# Shaping a minibinder against a RelE/StbE family toxin

The target is an mRNA interferase toxin of the RelE/StbE family, from a type II toxin-antitoxin system of Roseateles aquatilis.

Target sequence: MPAPRSVEWEESAEDLLAEILWRIRCDNEIAAERLNDDILSKLSIAACFPALYRESRRIEGAREIVVRPNFFVVYQVMPATIRVIDVVHARRDWPNPPAPSH

The site is helical, with acidic side chains spread around a few nonpolar residues and an arginine. The binder has 66 residues and faces the site with two helices.

Starting binder: MSPAERRRVRTRELKKEARELLQESFSLRKEERANPGDERIRAGANERVAWINARLDEIEAELARL

A model of the two together, with the target as the first chain:
């Protein structure tokens, strides 16, 4: 049996997660921690079963994990990894103005 | 290095620090919950998390100015 894929993160996606967790944490530390854990757990599942989660309507060739009703993680399936390319918090980021570019 | 490039480097550094501080705060709270009644762990976590929260506020303010 081939080894499960590892999880890798685009730096921009990792930054977005941190910003979102920071905002949630200001109101509820436990909620932020649980969201972080749930995201990592679902990505671990996606690494084992890359086609389990739905195809993205937003990014061709990508898949989406619905972590909360208004919170999505977007990843691409690569030969040896799954690559997290976006984290979306719909209340504040969708369809809001894009994040500043570097 | 150009001013825009310096801003990008500083932004990256601050975001990296924020990510690390957030994960540290989660770990401290997990340790606290795993050791109920241990006043030393609770006091240490509270002190460190308070510092982390203040630092995260500073980072957010600086990022807004870049």
């Amino acid at each position: 049996m081939p080894a499960p894929r590892s999880v890798e993160w685009e730096e921009s996606a990792e930054d977005l997660l941190a910003e979102i967790l920071w905002r949630i944490r200001c109101d509820n530390e436990i909620a932020a921690e649980r969201l972080n854990d749930d995201i990592l757990s679902k990505l671990s599942i996606a690494a084992c079963f890359p086609a389990l989660y739905r195809e993205s309507r937003r990014i061709e060739g990508a898949r989406e994990i619905v972590v909360r009703p208004n919170f999505f993680v977007v990843y691409q399936v690569m030969p040896a990894t799954i690559r997290v390319i976006d984290v979306v918090h719909a209340r504040r980021d969708w369809p809001n103005p894009p994040a500043p570019s570097h | 290095m150009s001013p825009a490039e310096r801003r990008r480097v500083r932004t990256r550094e601050l975001k990296k620090e924020a990510r690390e501080l957030l994960q540290e705060s989660f770990s401290l709270r997990k340790e606290e919950r795993a050791n109920p009644g241990d006043e030393r762990i609770r006091a240490g976590a509270n002190e460190r998390v308070a510092w982390i929260n203040a630092r995260l506020d500073e980072i957010e303010a600086e990022l807004a100015r870049l």

Every structure and binding effect here is a computed estimate that only experiment could confirm. Each step alters the baseline, meaning the best design so far, and substitutions always refer to the binder.

## 1. Position 26, first helix

Would ordering F26D give us a better binder than we have now? No, a far worse one, by prediction.

Binder Phe26 rests against target Leu21, Ala32, Glu33 and Asn36. With aspartate, the model cannot place the binder reliably. A likely reason is that a broad nonpolar ring gives way to a small negative group beside the target's negative Glu33. We keep the starting design.

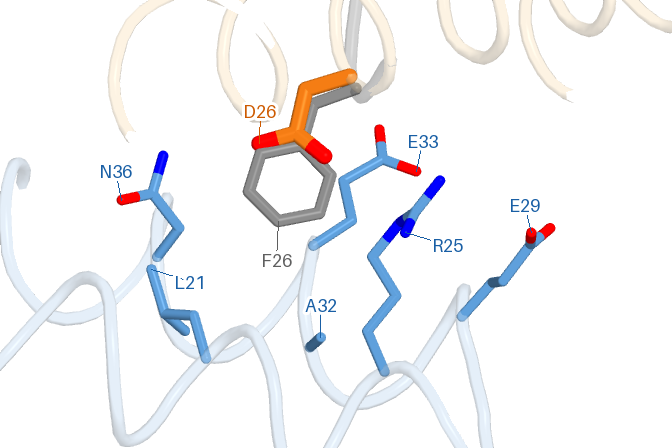
F26D laid onto the earlier pose, with the old side chain gray, the new one orange, and target residues, including Leu21, Ala32, Glu33 and Asn36, blue. The close-ups each come from a single predicted structure, whose polar contacts are dashed; the description keeps to bonds found in a majority of the models.

## 2. Position 22, first helix

What is the likely effect of L22R? A large predicted loss in binding.

Binder Leu22 nestles against target Ala18 and Trp22, and the arginine variant has no trustworthy pose. Positive charge might seem suited to an acidic site, but this patch is nonpolar, and the target's own Arg25 is close by. Leucine stays.

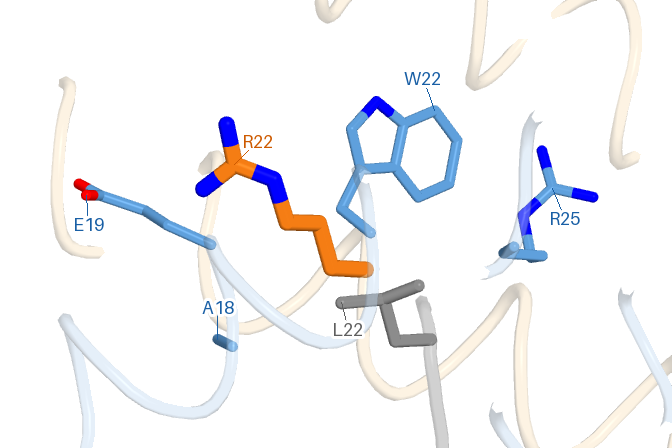
L22R beside target Ala18, Glu19, Trp22 and Arg25.

## 3. Position 26, first helix

What verdict should we give F26H? Strongly unfavourable: predicted binding falls sharply.

Histidine keeps a ring where Phe26 meets target Leu21 and Ala32, yet no dependable pose emerges. Histidine and aspartate are both smaller and more polar than phenylalanine, which suggests that this position needs nonpolar bulk. Phe26 remains.

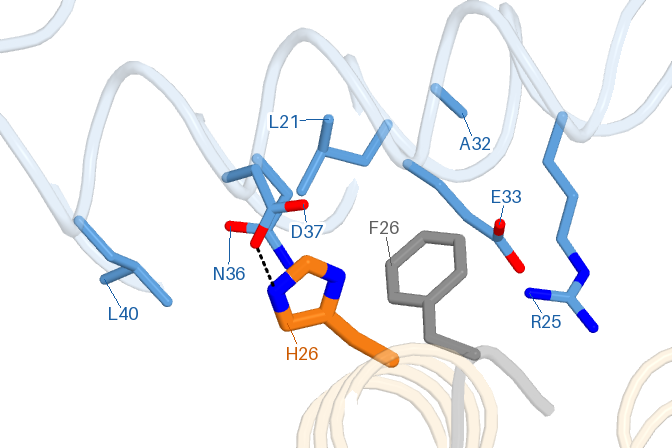
H26 of the F26H variant among target Leu21, Ala32, Glu33 and Asn36.

## 4. Position 22, first helix

Does L22Y help or harm binding? It is predicted to harm it greatly.

Tyrosine could in principle stack with target Trp22, but the binder's placement becomes uncertain. Perhaps a rigid ring with a hydroxyl cannot fit the space leucine fills beside target Ala18. The baseline is unchanged.

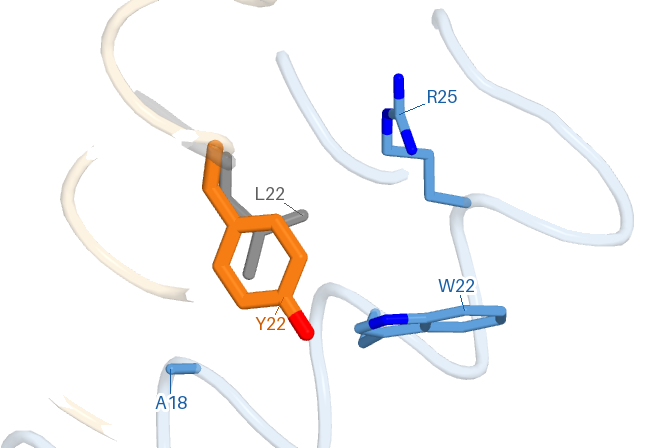
L22Y laid onto the earlier pose, near target Ala18, Trp22 and Arg25.

## 5. Positions 22 and 33, first helix

Does L22A/R33D bind less well than the baseline? Yes, far less well in the model.

Alanine removes most of the side chain that meets target Ala18 and Trp22. Aspartate replaces binder Arg33, which forms a salt bridge with target Glu33, with a like charge. No reliable pose results, and either substitution could be responsible. Both are dropped.

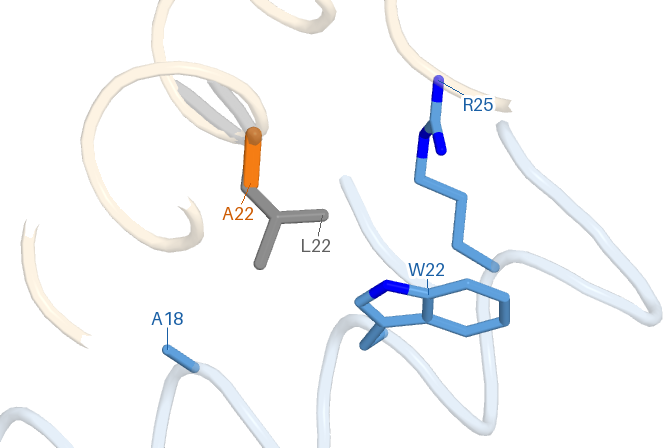
L22A laid onto the earlier pose, near target Ala18, Trp22 and Arg25.

## 6. Position 49, second helix

Would ordering V49I give us a better binder? Yes, a better one is predicted.

Binder Val49 only grazes target Arg25 and Glu29, and isoleucine does the same, so the contacts do not explain the gain. The extra carbon might improve packing within the binder. V49I joins the baseline.

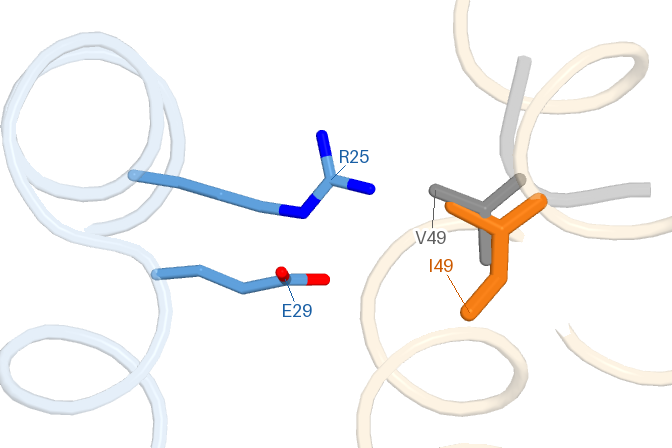
V49I near target Arg25 and Glu29.

## 7. Position 18, first helix

What should we expect from A18E? A large loss in computed binding.

Binder Ala18 just brushes target Trp22, as does glutamate, so the contacts offer little explanation. A longer, negative side chain may be costly at the edge of a nonpolar patch on an acidic surface. We retain alanine.

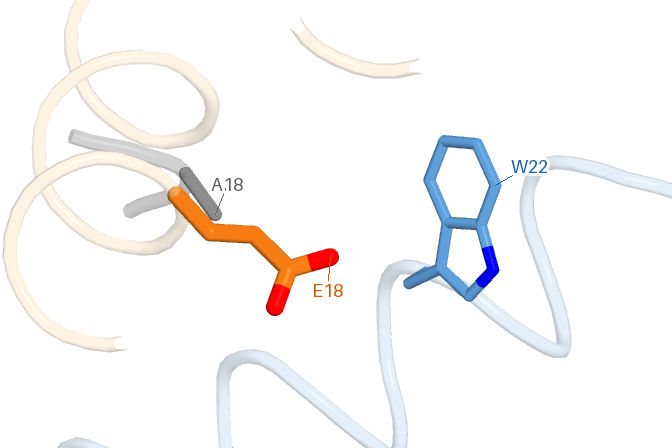
A18E beside target Trp22.

## 8. Position 53, second helix

What verdict does N53Q earn? Unfavourable: predicted binding goes down.

Binder Asn53 makes a hydrogen bond to target Arg25. Glutamine offers the same amide on a longer arm, but is left with only a glancing contact. The added length probably carries the amide out of position. Asn53 stays in the baseline.

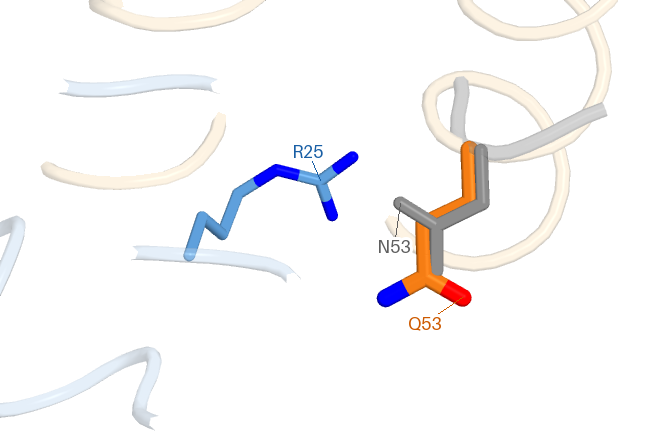
N53Q near target Arg25.

## 9. Position 57, second helix

Plainly put, does D57V help or harm? It helps, according to the prediction.

Binder Asp57 has no steady contact with the target, whereas valine leans against target Trp22. Binder Phe26 also gains contact with target Arg25. Replacing a charge with a nonpolar group plausibly gives the tryptophan ring a better neighbour. D57V is carried forward alongside V49I.

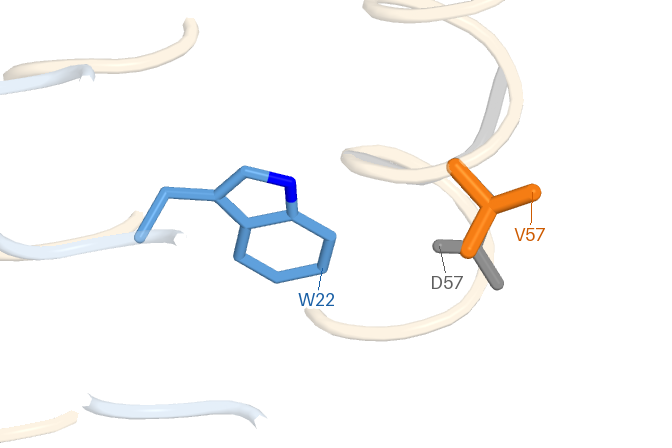
D57V beside target Trp22, with the old binder laid onto the new pose.

## 10. Position 23, first helix

Does Q23A bind less well than the baseline? Yes, it is predicted to bind less well.

Binder Gln23 forms a hydrogen bond with target Asn36. Alanine has neither the reach nor the amide, and loses steady contact with the target. That missing bond is the likely cost, and we keep glutamine.

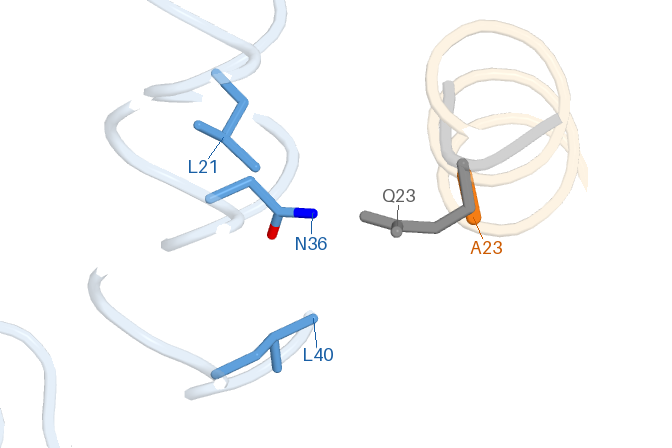
Q23A near target Leu21, Asn36 and Leu40.

## 11. Position 19, first helix

Would ordering R19E give us a better binder? No, the model expects a far worse one.

Binder Arg19 lies against target Glu14 and Ala18 and forms salt bridges with Glu14 and Asp15. With glutamate, the binder adopts a different pose. There Glu19 pairs with target Lys42, touches Ile45, Leu52 and Tyr53, and hydrogen-bonds to Tyr53. Repulsion from the acidic patch probably displaces the binder, and new contacts elsewhere do not compensate. Arg19 stays.

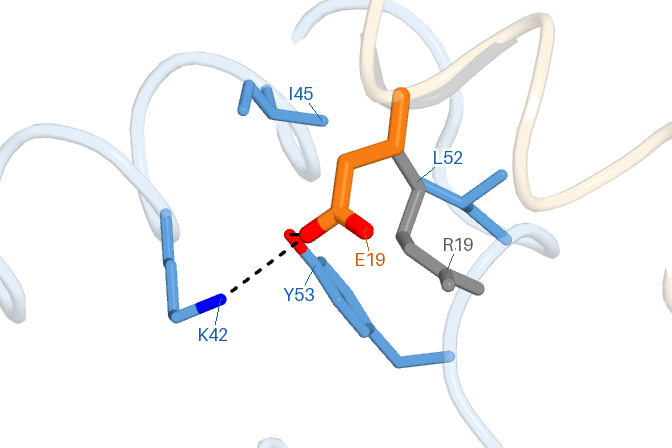
R19E with target Lys42, Ile45, Leu52 and Tyr53, the old binder laid onto the new pose.

## 12. Positions 23 and 29, first helix

What is the likely effect of Q23T/R29K? A steep drop in predicted binding.

In the baseline, Gln23 bonds to target Asn36, and Arg29 lies along target Glu29 in a salt bridge. The variant cannot be placed with confidence. Threonine is shorter than glutamine and less suited to a helix, while lysine keeps the charge but lacks arginine's broad hydrogen-bonding head. We cannot apportion the loss between them, and neither is kept.

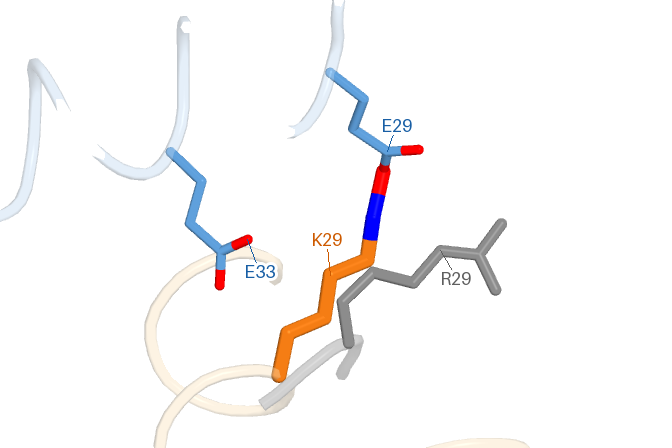
R29K near target Glu29 and Glu33.

## 13. Position 15, first helix

How should we judge K15G? As strongly unfavourable, with computed binding well down.

Binder Lys15 rests against target Asp15, which glycine hardly reaches. The substitution removes a positive charge near target Asp15 and Glu19, and glycine also tends to loosen helices. Both effects may contribute. Lysine is retained.

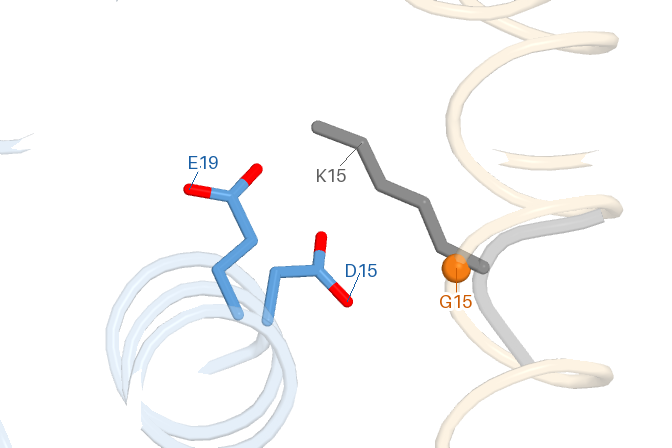
K15G near target Asp15 and Glu19.

## 14. Position 29, first helix

Does R29Q help binding or harm it? The prediction is that it harms it.

Arg29's salt bridge with target Glu29 disappears. Glutamine instead hydrogen-bonds to target Arg25 and the backbone of Glu29, and touches Glu29 and Glu33. Elsewhere, binder Phe26 picks up target Leu21, while binder Arg33 comes near the like-charged target Arg34. The new contacts apparently cannot offset the lost charge pair and the possible repulsion, so Arg29 remains.

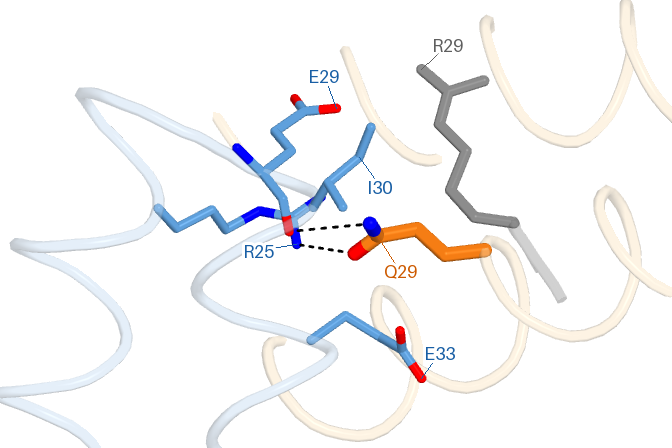
R29Q among target Arg25, Glu29, Ile30 and Glu33.

## 15. Positions 53 and 56, second helix

Does N53D/L56H bind less well than the baseline? No, it is predicted to bind far better.

Aspartate turns Asn53's hydrogen bond with target Arg25 into a salt bridge. It keeps asparagine's length, which fits the idea that glutamine reaches too far. Histidine, like Leu56 before it, sits against target Trp22, now ring against ring.

The surroundings shift too. Target Trp22 gains a hydrogen bond to the backbone of binder Ala18 and a contact with binder Ile52. Binder Leu22 reaches target Leu21, while binder Phe26 loses touch with target Arg25. Neither substitution is tested alone, so the credit belongs to the pair, and both enter the baseline.

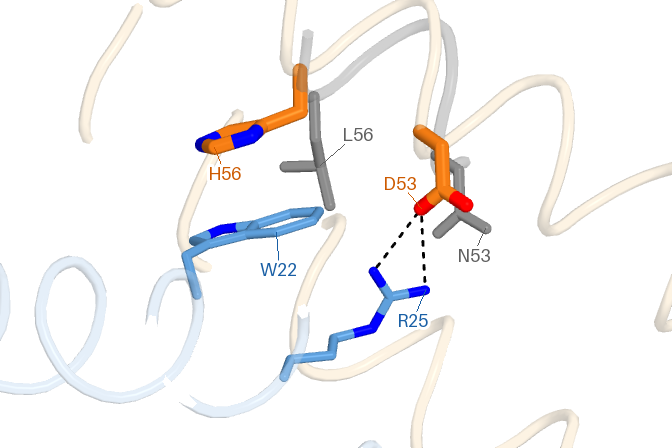
N53D/L56H beside target Trp22 and Arg25.

## 16. Position 19, first helix

Would ordering R19K give us a better binder? No, an essentially equivalent one, by prediction.

Lysine preserves Arg19's packing against target Glu14 and Ala18 and its salt bridges with Glu14 and Asp15. Binder Leu21 gains contact with target Trp22, while binder Ile52 loses it and binder Lys15 no longer rests against target Asp15. Taken with R19E, this suggests that positive charge matters more here than which residue supplies it. The baseline keeps arginine.

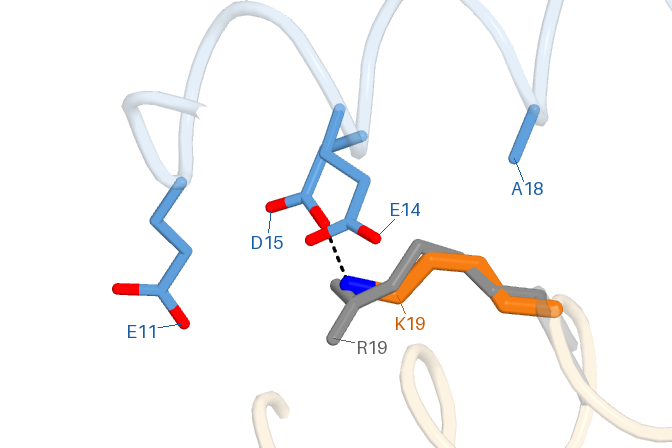
R19K near target Glu11, Glu14, Asp15 and Ala18.

## What does this target want from a binder?

The best design carries V49I/N53D/L56H/D57V, all in the second helix. It is predicted to bind far better than the starting design, with a confidently modelled interface.

Final binder: MSPAERRRVRTRELKKEARELLQESFSLRKEERANPGDERIRAGANERIAWIDARHVEIEAELARL

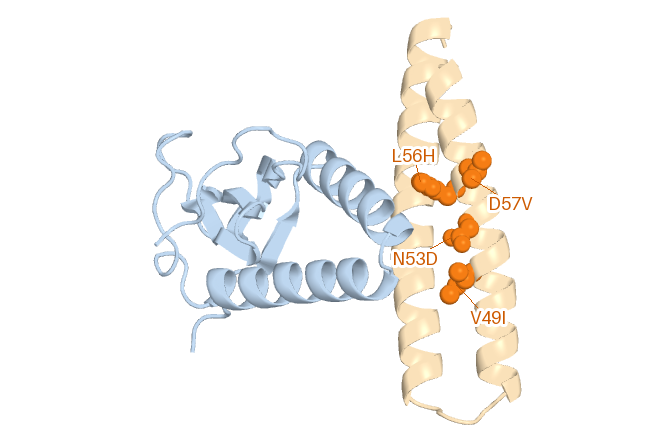
The final complex, with the target pale blue, the binder pale orange, and side chains that differ from the start as orange spheres.

The predictions favour a nonpolar centre on the binder's first helix: leucine at 22 against target Ala18, Leu21 and Trp22, and phenylalanine at 26 against Ala32, Glu33 and Asn36. Beside them, they favour alanine at 18 and a glutamine at 23 that reaches target Asn36.

Around that centre, they favour positive side chains facing the target's acids. Binder Lys15 pairs with target Glu19, arginine or lysine at 19 with Glu14 and Asp15, and Arg29 with Glu29. Binder Arg12, Lys30 and Arg33 meet target Glu11, Asp37 and Glu33, though none is tested alone.

On the second helix, they favour Asp53 and His56 together, facing target Arg25 and Trp22. Ile49 and Val57 are also preferred, although neither is a steady contact in the final model.

The predictions argue against acids at binder positions 18, 19 and 26, histidine at 26, arginine or tyrosine at 22, glycine at 15, alanine at 23, and glutamine at 29 or 53.